# A helical minibinder against a RelE/ParE family toxin

A tyrosine on one of the target's helices stood out at this site, set among hydrophobic side chains and bordered by charged ones. The target was a type II toxin-antitoxin system RelE/ParE family toxin from Cyclobacteriaceae, and the binder was a 77-residue minibinder. All structures and effects below were predicted by a structural model and, though plausible, remain unmeasured.

Target sequence: MKYSLHFIEEARLDIKEAFQWYDSKLPELGNSFLDSLYKSLEVIERNPYQYQIQLRSIRKAVLKRFPYLVIFTIKGQRVIVLGVIHSSRNPTVWKKRT

Starting binder: DDDDDDSNFFFGLRVYIRMRRFARRLIRRNPSISPSDIEEIRSTLDSFLSQILDGNYDLRPTLRNLLRVLRRAIRRQ

Predicted structure:
């Protein structure tokens, strides 16, 4: 069974902001962040149900090497990415997006 | 149609990562590629990513340009 990944605008902005921040710090660090993010997204695409429900229908995936979480929910054959959030952020940030 | 637009982001990111990996391999395997061609490849990849992150949905012209830059860099060997 194949899932399509959809990003709400806030989630796309999360990624842009994280990339720009890392890219401003060291050469290639922004791309390293995108590589880690993309690897997590591929795992989610293949089997989003492997991630335990955290609250209601919300699930979290942890990025390797970066302190970020992919916050998502599943609706039929769609994965809705609600956020890409620094792991230190208050959960209310992504709860408002549901 | 809004849902299709939301899915284009992941597709664009996938294309960017694959093209970036391909370009890096090409540069590594062709050490005589000029520094100016390497910089043009990097600048073109950066532009492609910027369009994806800004929500640009028509990536075909940018992908075509990236392929053109890569092919030209090899031919100048």
């Amino acid at each position: 069974m194949k899932y399509s990944l959809h990003f709400i605008e806030e989630a796309r902005l999360d990624i842009k902001e994280a990339f720009q921040w890392y890219d401003s710090k060291l050469p290639e660090l922004g791309n390293s962040f995108l590589d880690s993010l993309y690897k997590s997204l591929e795992v989610i695409e293949r089997n989003p149900y492997q991630y335990q429900i955290q609250l209601r229908s919300i699930r979290k995936a942890v990025l390797k090497r970066f302190p970020y979480l992919v916050i998502f929910t599943i609706k039929g054959q769609r994965v809705i990415v609600l956020g890409v959030i620094h792991s230190s952020r208050n959960p209310t940030v992504w709860k408002k997006r549901t | 149609d809004d849902d299709d637009d939301d899915s284009n982001f992941f597709f664009g990111l996938r294309v960017y990562i694959r093209m970036r990996r391909f370009a890096r391999r090409l540069i590594r395997r062709n050490p005589s590629i000029s520094p100016s061609d390497i910089e043009e490849i990097r600048s073109t990849l950066d532009s492609f990513l910027s369009q994806i992150l800004d929500g640009n949905y028509d990536l075909r012209p940018t992908l075509r340009n990236l392929l053109r830059v890569l092919r030209r860099a090899i031919r100048r060997q």

Binder helix 1 ran from a strand carrying target F7, past the tyrosine, target Y38, to target N31. Helix 2 covered target K16 and F19. Each variant was made from the parent sequence, meaning the best design up to that point. Residues belong to the binder unless marked as the target's.

## The hydrophobic face around target Y38 and L34

L13K/R14L/I17M/L49F changed three helix 1 residues that rested on target Y38. R14 also formed a salt bridge with target E45, I17 reached target L34, and L49 lay against target F19 and L34. The variant was predicted to bind far more weakly, and it could not be placed reliably. Burying a lysine may have been costly, though no mutation was isolated.

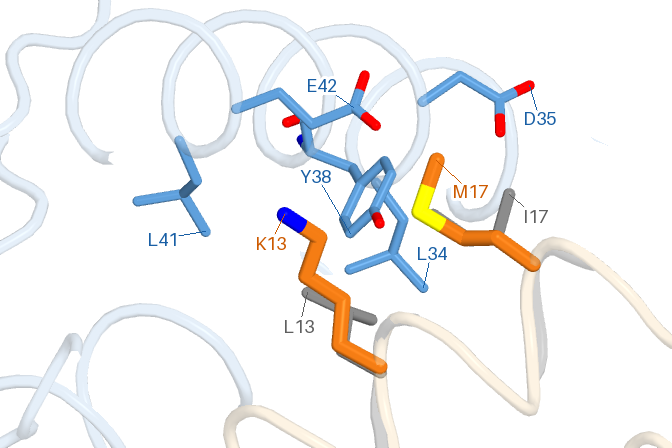
I17M and L13K laid onto the parent pose near target L34, Y38 and L41, with old side chains gray, new ones orange and target residues blue. These views use one predicted model apiece and draw its polar contacts as dashes; the text counts only contacts that most of the models share.

In D3E/F10G/R24M, D3 had no lasting contact, F10 sat among target L5, F7, Y38, L41 and E45, and R24 paired with target E28. The predicted effect was about neutral, so the parent sequence stayed. G10 only grazed target F7, but E3 paired with target R78, R20 took over target E28, and R18 hydrogen-bonded to target Y38. These polar gains may have offset the missing ring.

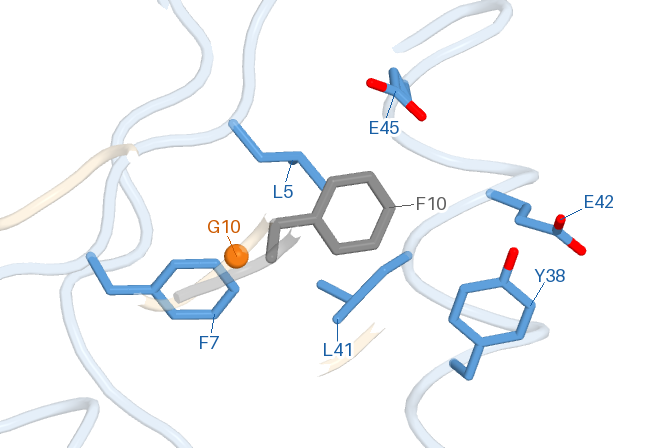
F10G among target L5, F7, Y38 and L41.

F10Y/R24P/L49S/L53D altered the same ring and the partner of target E28, along with both helix 2 leucines on target F19. The predicted effect was strongly negative, with no dependable binding arrangement. Proline could have disrupted helix 1, and serine and aspartate probably covered the hydrophobic patch poorly.

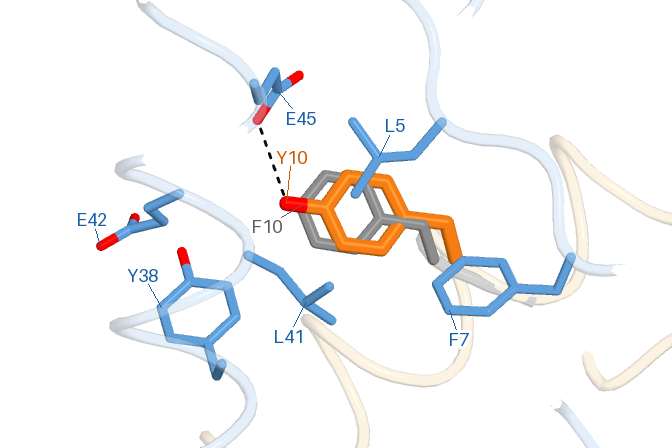
F10Y beside target F7, Y38, L41 and E45.

L13I/L49I/L53S/D54N replaced the leucines on target Y38 and F19 and the aspartate paired with target K16. Much weaker binding was predicted. I13 shifted to target L34, S53 kept only target K16, and I49 and N54 made no regular contact. Uncovering target F19 and losing the salt bridge probably loosened helix 2.

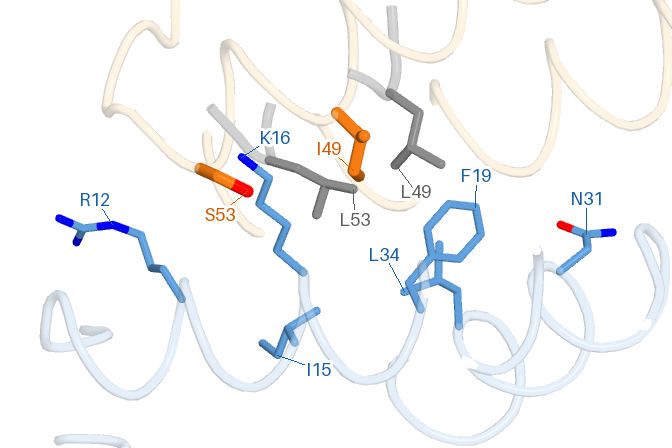
L53S and L49I near target K16, F19 and L34.

F9M/L13R/R14N/R24F removed the ring lying on target F7, R12 and I15, two side chains on target Y38, and the partner of target E28. This variant was predicted to bind far more weakly and had no trustworthy pose. A charge in the hydrophobic center and the loss of the original arginines were both plausible causes.

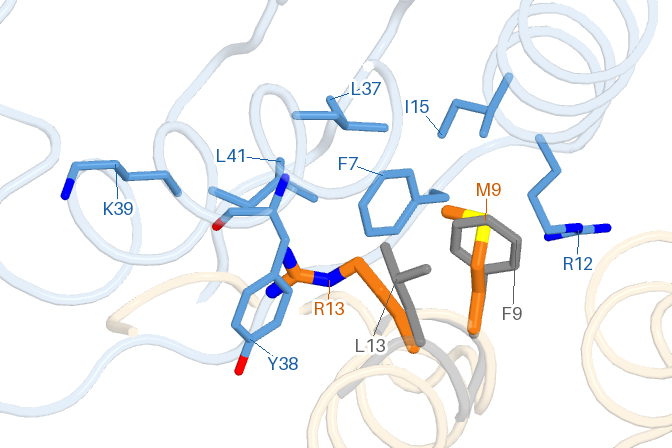
F9M and L13R laid onto the parent pose, with target F7, R12, I15 and Y38.

R20K/R24K/L49Y exchanged the arginines that engaged target N31, D35 and E28, and the leucine on target F19 and L34. Although charge was conserved, the predicted effect was strongly negative, and the docking was uncertain. Tyrosine may have been too bulky at position 49, or lysine a poor substitute for arginine's broader hydrogen bonding.

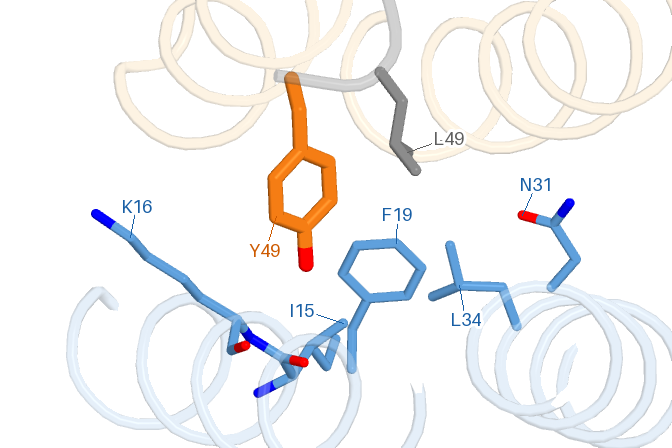
L49Y near target F19, N31 and L34.

L13M/I17L/L49F swapped the residues covering target Y38, L34 and F19 for other hydrophobic ones. Binding was predicted to be much weaker, and no convincing complex emerged. This suggested that side-chain shape mattered here as well as hydrophobicity.

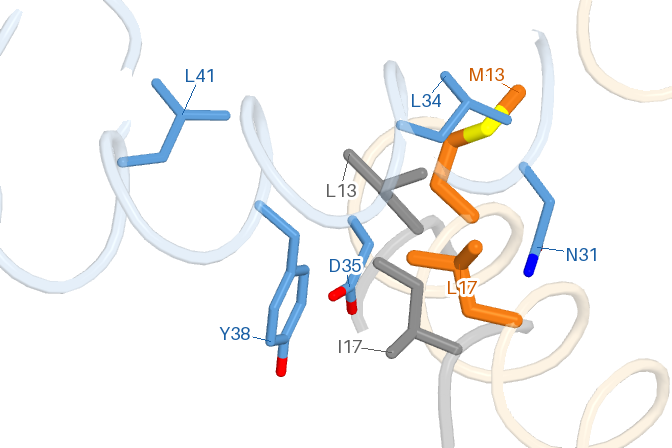
I17L and L13M facing target L34, Y38 and L41.

## The strand edge and the polar patch at target N31

In D6A/F9M/D54P, D6 had leaned on target H6, F9 on target F7, R12 and I15, and D54 had paired with target K16. The predicted effect was large and negative. A6 added contact with target F7, but M9 no longer reached target I15, and the salt bridges from positions 54 and 14 disappeared. Poorer packing by methionine and a proline in helix 2 were the likely liabilities.

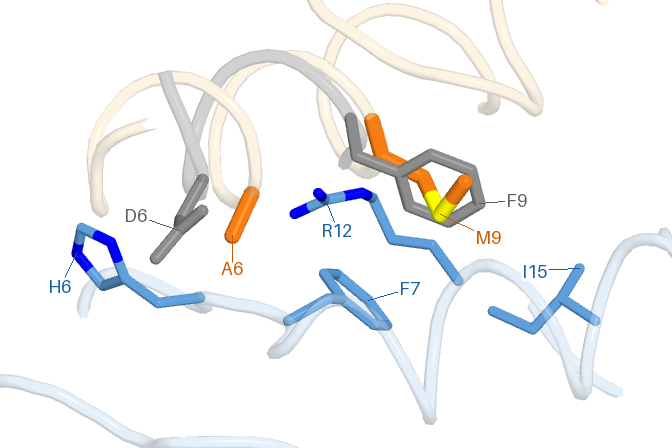
F9M and D6A beside target H6, F7, R12 and I15.

D3K/Y16D/R20E/L49M changed the unengaged D3, the Y16 and R20 side chains hydrogen-bonded to target N31, and the leucine on target F19 and L34. R20 had also paired with target D35. The variant was predicted to bind far more weakly, with its position unresolved. New carboxylates facing acidic target D35 would be expected to repel it.

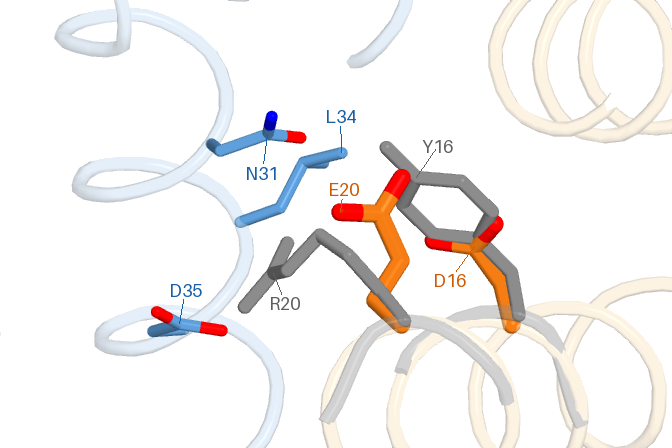
R20E and Y16D laid onto the parent pose, with target N31, L34 and D35.

D6A/F10W/R20Q changed the aspartate on target H6, the ring between target F7 and Y38, and the arginine at target N31 and D35. This variant was predicted to bind more tightly and became the parent sequence. The A6 backbone hydrogen-bonded to the backbone of target F7, while W10 kept the old ring's packing and added a hydrogen bond to target E45. Q20 merely rested on target N31, and R21 came near the like-charged target K39. A closer approach by alanine and the indole's hydrogen-bond donor may both have helped, but their shares could not be separated.

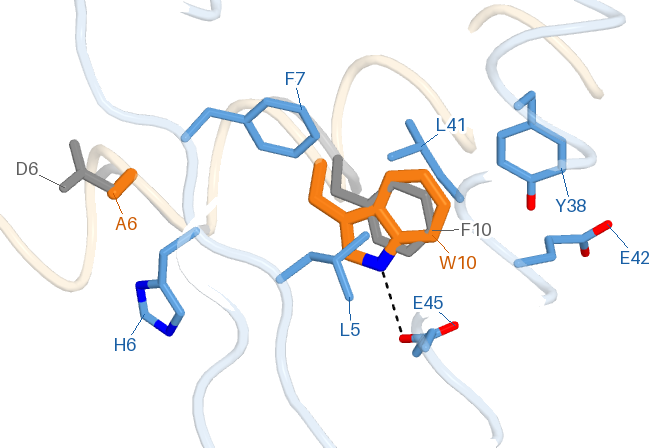
F10W and D6A with target H6, F7, Y38 and E45.

## The surface from target R12 and F19 to Y38

F9R/L13M/L49F/L53E replaced the ring on target F7, R12 and I15, the leucine now lightly touching target L34, Y38 and L41, and both leucines on target F19. The predicted effect was strongly negative, and no reliable pose was found. Arginine at position 9 probably suited neither hydrophobic target I15 nor positive target R12, though the other mutations may have contributed.

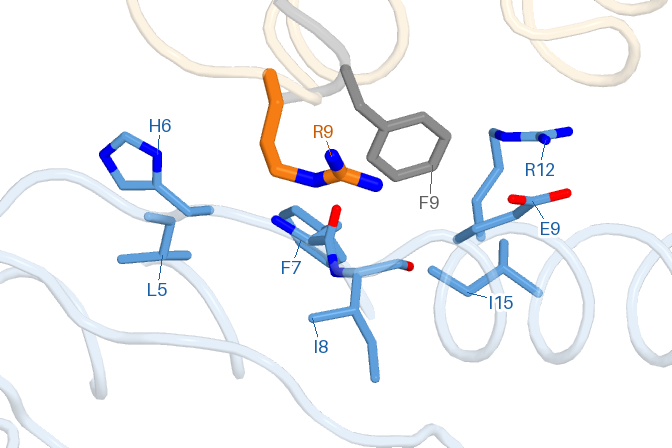
F9R laid onto the parent pose near target F7, R12 and I15.

Before Q20H/R29E/L53F, Q20 touched target N31, R29 had no regular partner, and L53 lay on target K16 and F19 with its backbone bonded to target R12. Predicted binding was essentially unchanged, and the mutations were not kept. H20 hydrogen-bonded to target E28 and N31, F53 extended to target I15, and D2 paired with target R12. The contacts did not explain the lack of gain.

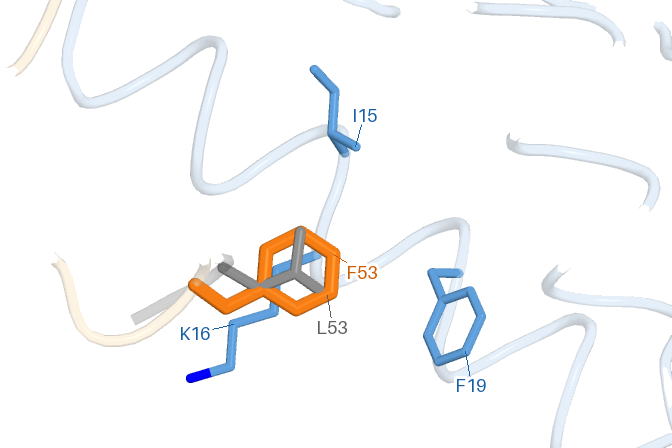
L53F against target I15, K16 and F19.

S7R/L13V/R24K changed a serine brushing target L5 and H6, the leucine near target L34, Y38 and L41, and the arginine paired with target E28. The variant was predicted to bind much more weakly. Little moved: K24 kept the salt bridge, R7 skimmed the strand, and V13 fell short of target L41. Since position 24 had tolerated methionine, suspicion fell on the other two mutations, particularly the shorter, beta-branched valine in the center.

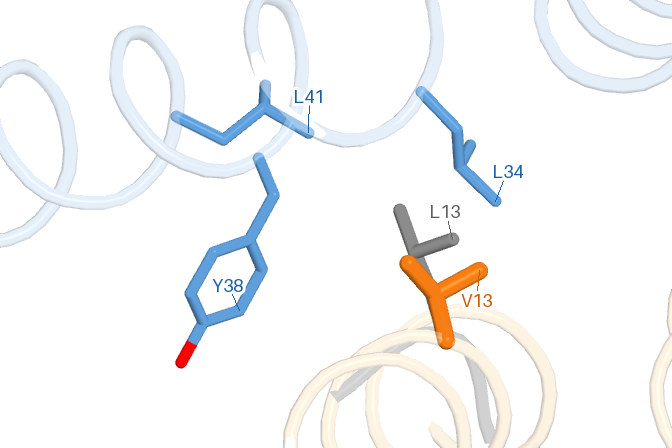
L13V near target L34, Y38 and L41.

F9E/L13F/I17Q/R21M altered the ring on target F7, R12 and I15, both aliphatic residues by target L34 and Y38, and an arginine paired with target D35. A large negative effect was predicted, without a credible bound structure. Polar groups at positions 9 and 17 probably broke up the hydrophobic face, and F13 may have crowded it.

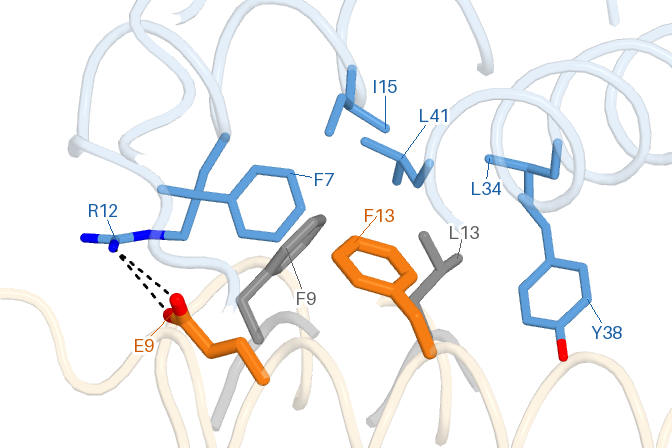
F9E and L13F with target F7, I15, L34 and Y38.

In W10G/M19L/Q20H/V69A, W10 had filled the pocket between target F7, Y38 and E45, Q20 had touched target N31, and M19 and V69 had no lasting target contact. The predicted effect was roughly neutral, leaving the parent sequence in place. G10 hardly reached target F7, while H20 bonded to target E28, L13 settled on target L34 and Y16 on target N31. For a second time, contacts elsewhere seemed to compensate for an emptied pocket.

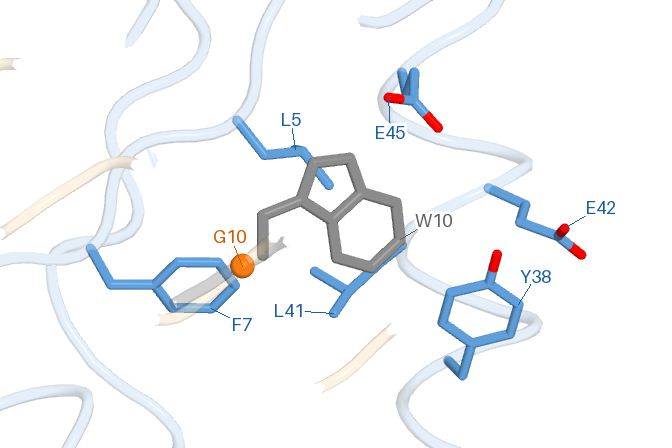
W10G among target L5, F7, Y38 and E45.

## Helix 2 and the ends of helix 1

D3K/R14F/Q20F/L49F replaced the partners of target R78 and E45, the glutamine on target N31, and the leucine on target F19 and L34. Far weaker binding was predicted. Each phenylalanine found a surface to lie on, but K3 disengaged, and both F14 and W10 lacked contact with target E45. The extra aromatic surface apparently could not replace the charge pairs, and F49 may have carried its own cost.

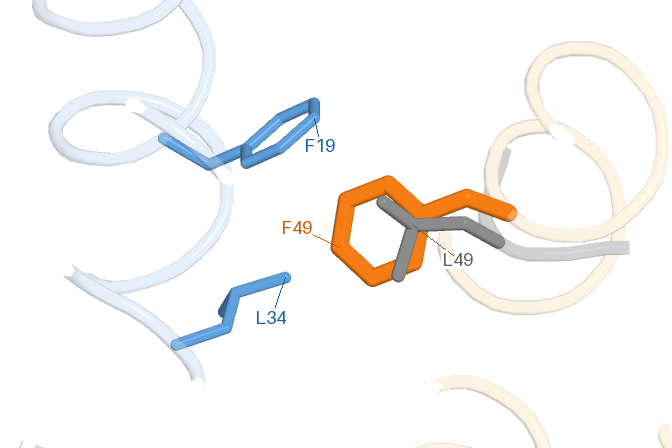
L49F beside target F19 and L34.

S7R/I17V/Q20H/L53F changed the serine brushing target L5 and H6, the isoleucine on target L34 and Y38, the glutamine on target N31, and the leucine on target K16 and F19. The predicted effect was positive, and this became the parent sequence. R7 lay against target H6, V17 kept isoleucine's partners, H20 bonded to target E28 and N31, and F53 added target I15. Elsewhere, R18 bonded to target Y38 and D2 paired with target R12, despite nearing target E9. Q20H and L53F had been neutral alongside R29E, so the gain probably depended on S7R, I17V or keeping R29. Tolerance of R7 also strengthened the earlier case against valine at position 13.

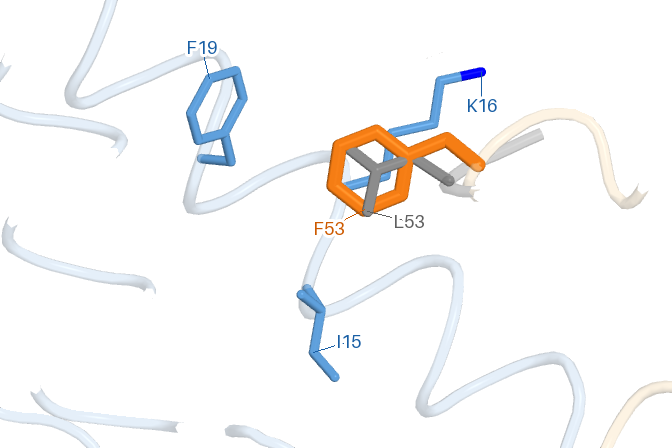
L53F with target I15, K16 and F19.

In D5R/A6T/L49F/F53G, D5 had grazed target R12, A6 had sat on target H6 and F7, and L49 and F53 had shared target F19. The variant was predicted to bind far more weakly. T6 bonded to target H6 but lacked the backbone bond to target F7, F49 stayed in contact, and G53 made no lasting contact. Salt bridges from D2 to target R12 and from R18 to target E42 also disappeared. Glycine probably cost both packing and helix stability, though it was not tested alone.

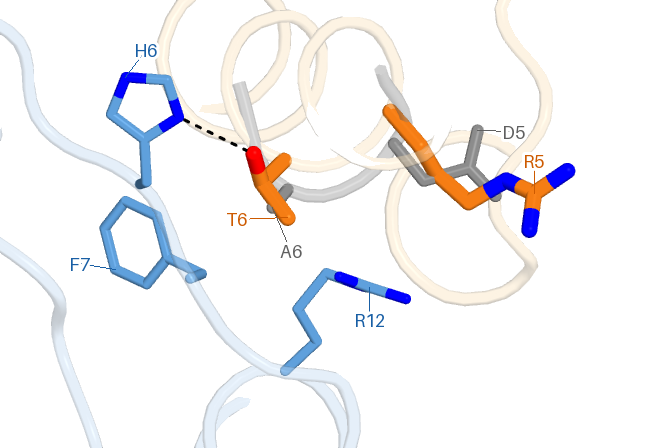
A6T and D5R near target H6, F7 and R12.

## The whole interface

The best design carried D6A/S7R/F10W/I17V/R20H/L53F. It was predicted to bind more tightly than the start, with a confidently modelled interface.

Final binder: DDDDDARNFWFGLRVYVRMHRFARRLIRRNPSISPSDIEEIRSTLDSFLSQIFDGNYDLRPTLRNLLRVLRRAIRRQ

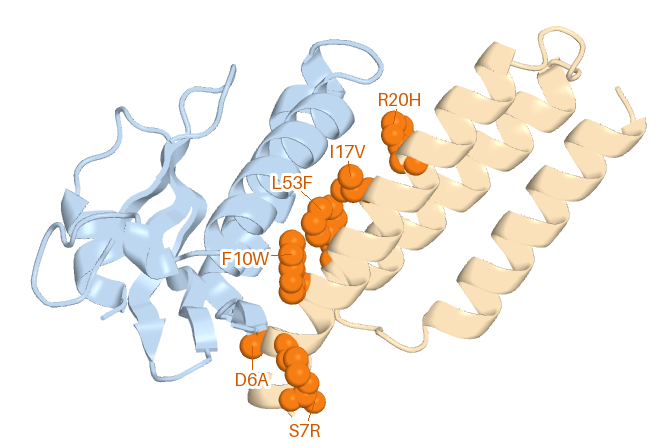
The final complex, with the target pale blue, the binder pale orange and side chains that differ from the start as orange spheres.

The predictions favored a closely fitted hydrophobic center: F9 on target F7, R12 and I15, L13 near target L34 and Y38, and L49 on target F19 and L34. Every variant that changed one of these was predicted to bind far more weakly, although each carried other mutations too. Position 17 suited valine or isoleucine, and position 53 leucine or phenylalanine. At the strand, the favored combination was a small alanine at 6 with tryptophan at 10, though glycine at 10 was tolerated when other contacts formed.

Around that center, the predictions favored hydrogen-bonding side chains at 16 and 20 for target N31, arginines at 14, 18 and 21 for target E45, E42 and D35, and acidic residues at 2, 3 and 54 for target R12, R78 and K16. They argued against charges on the hydrophobic face, reversed charges at the rim, prolines in the contacting helices, and small or polar residues over target F19.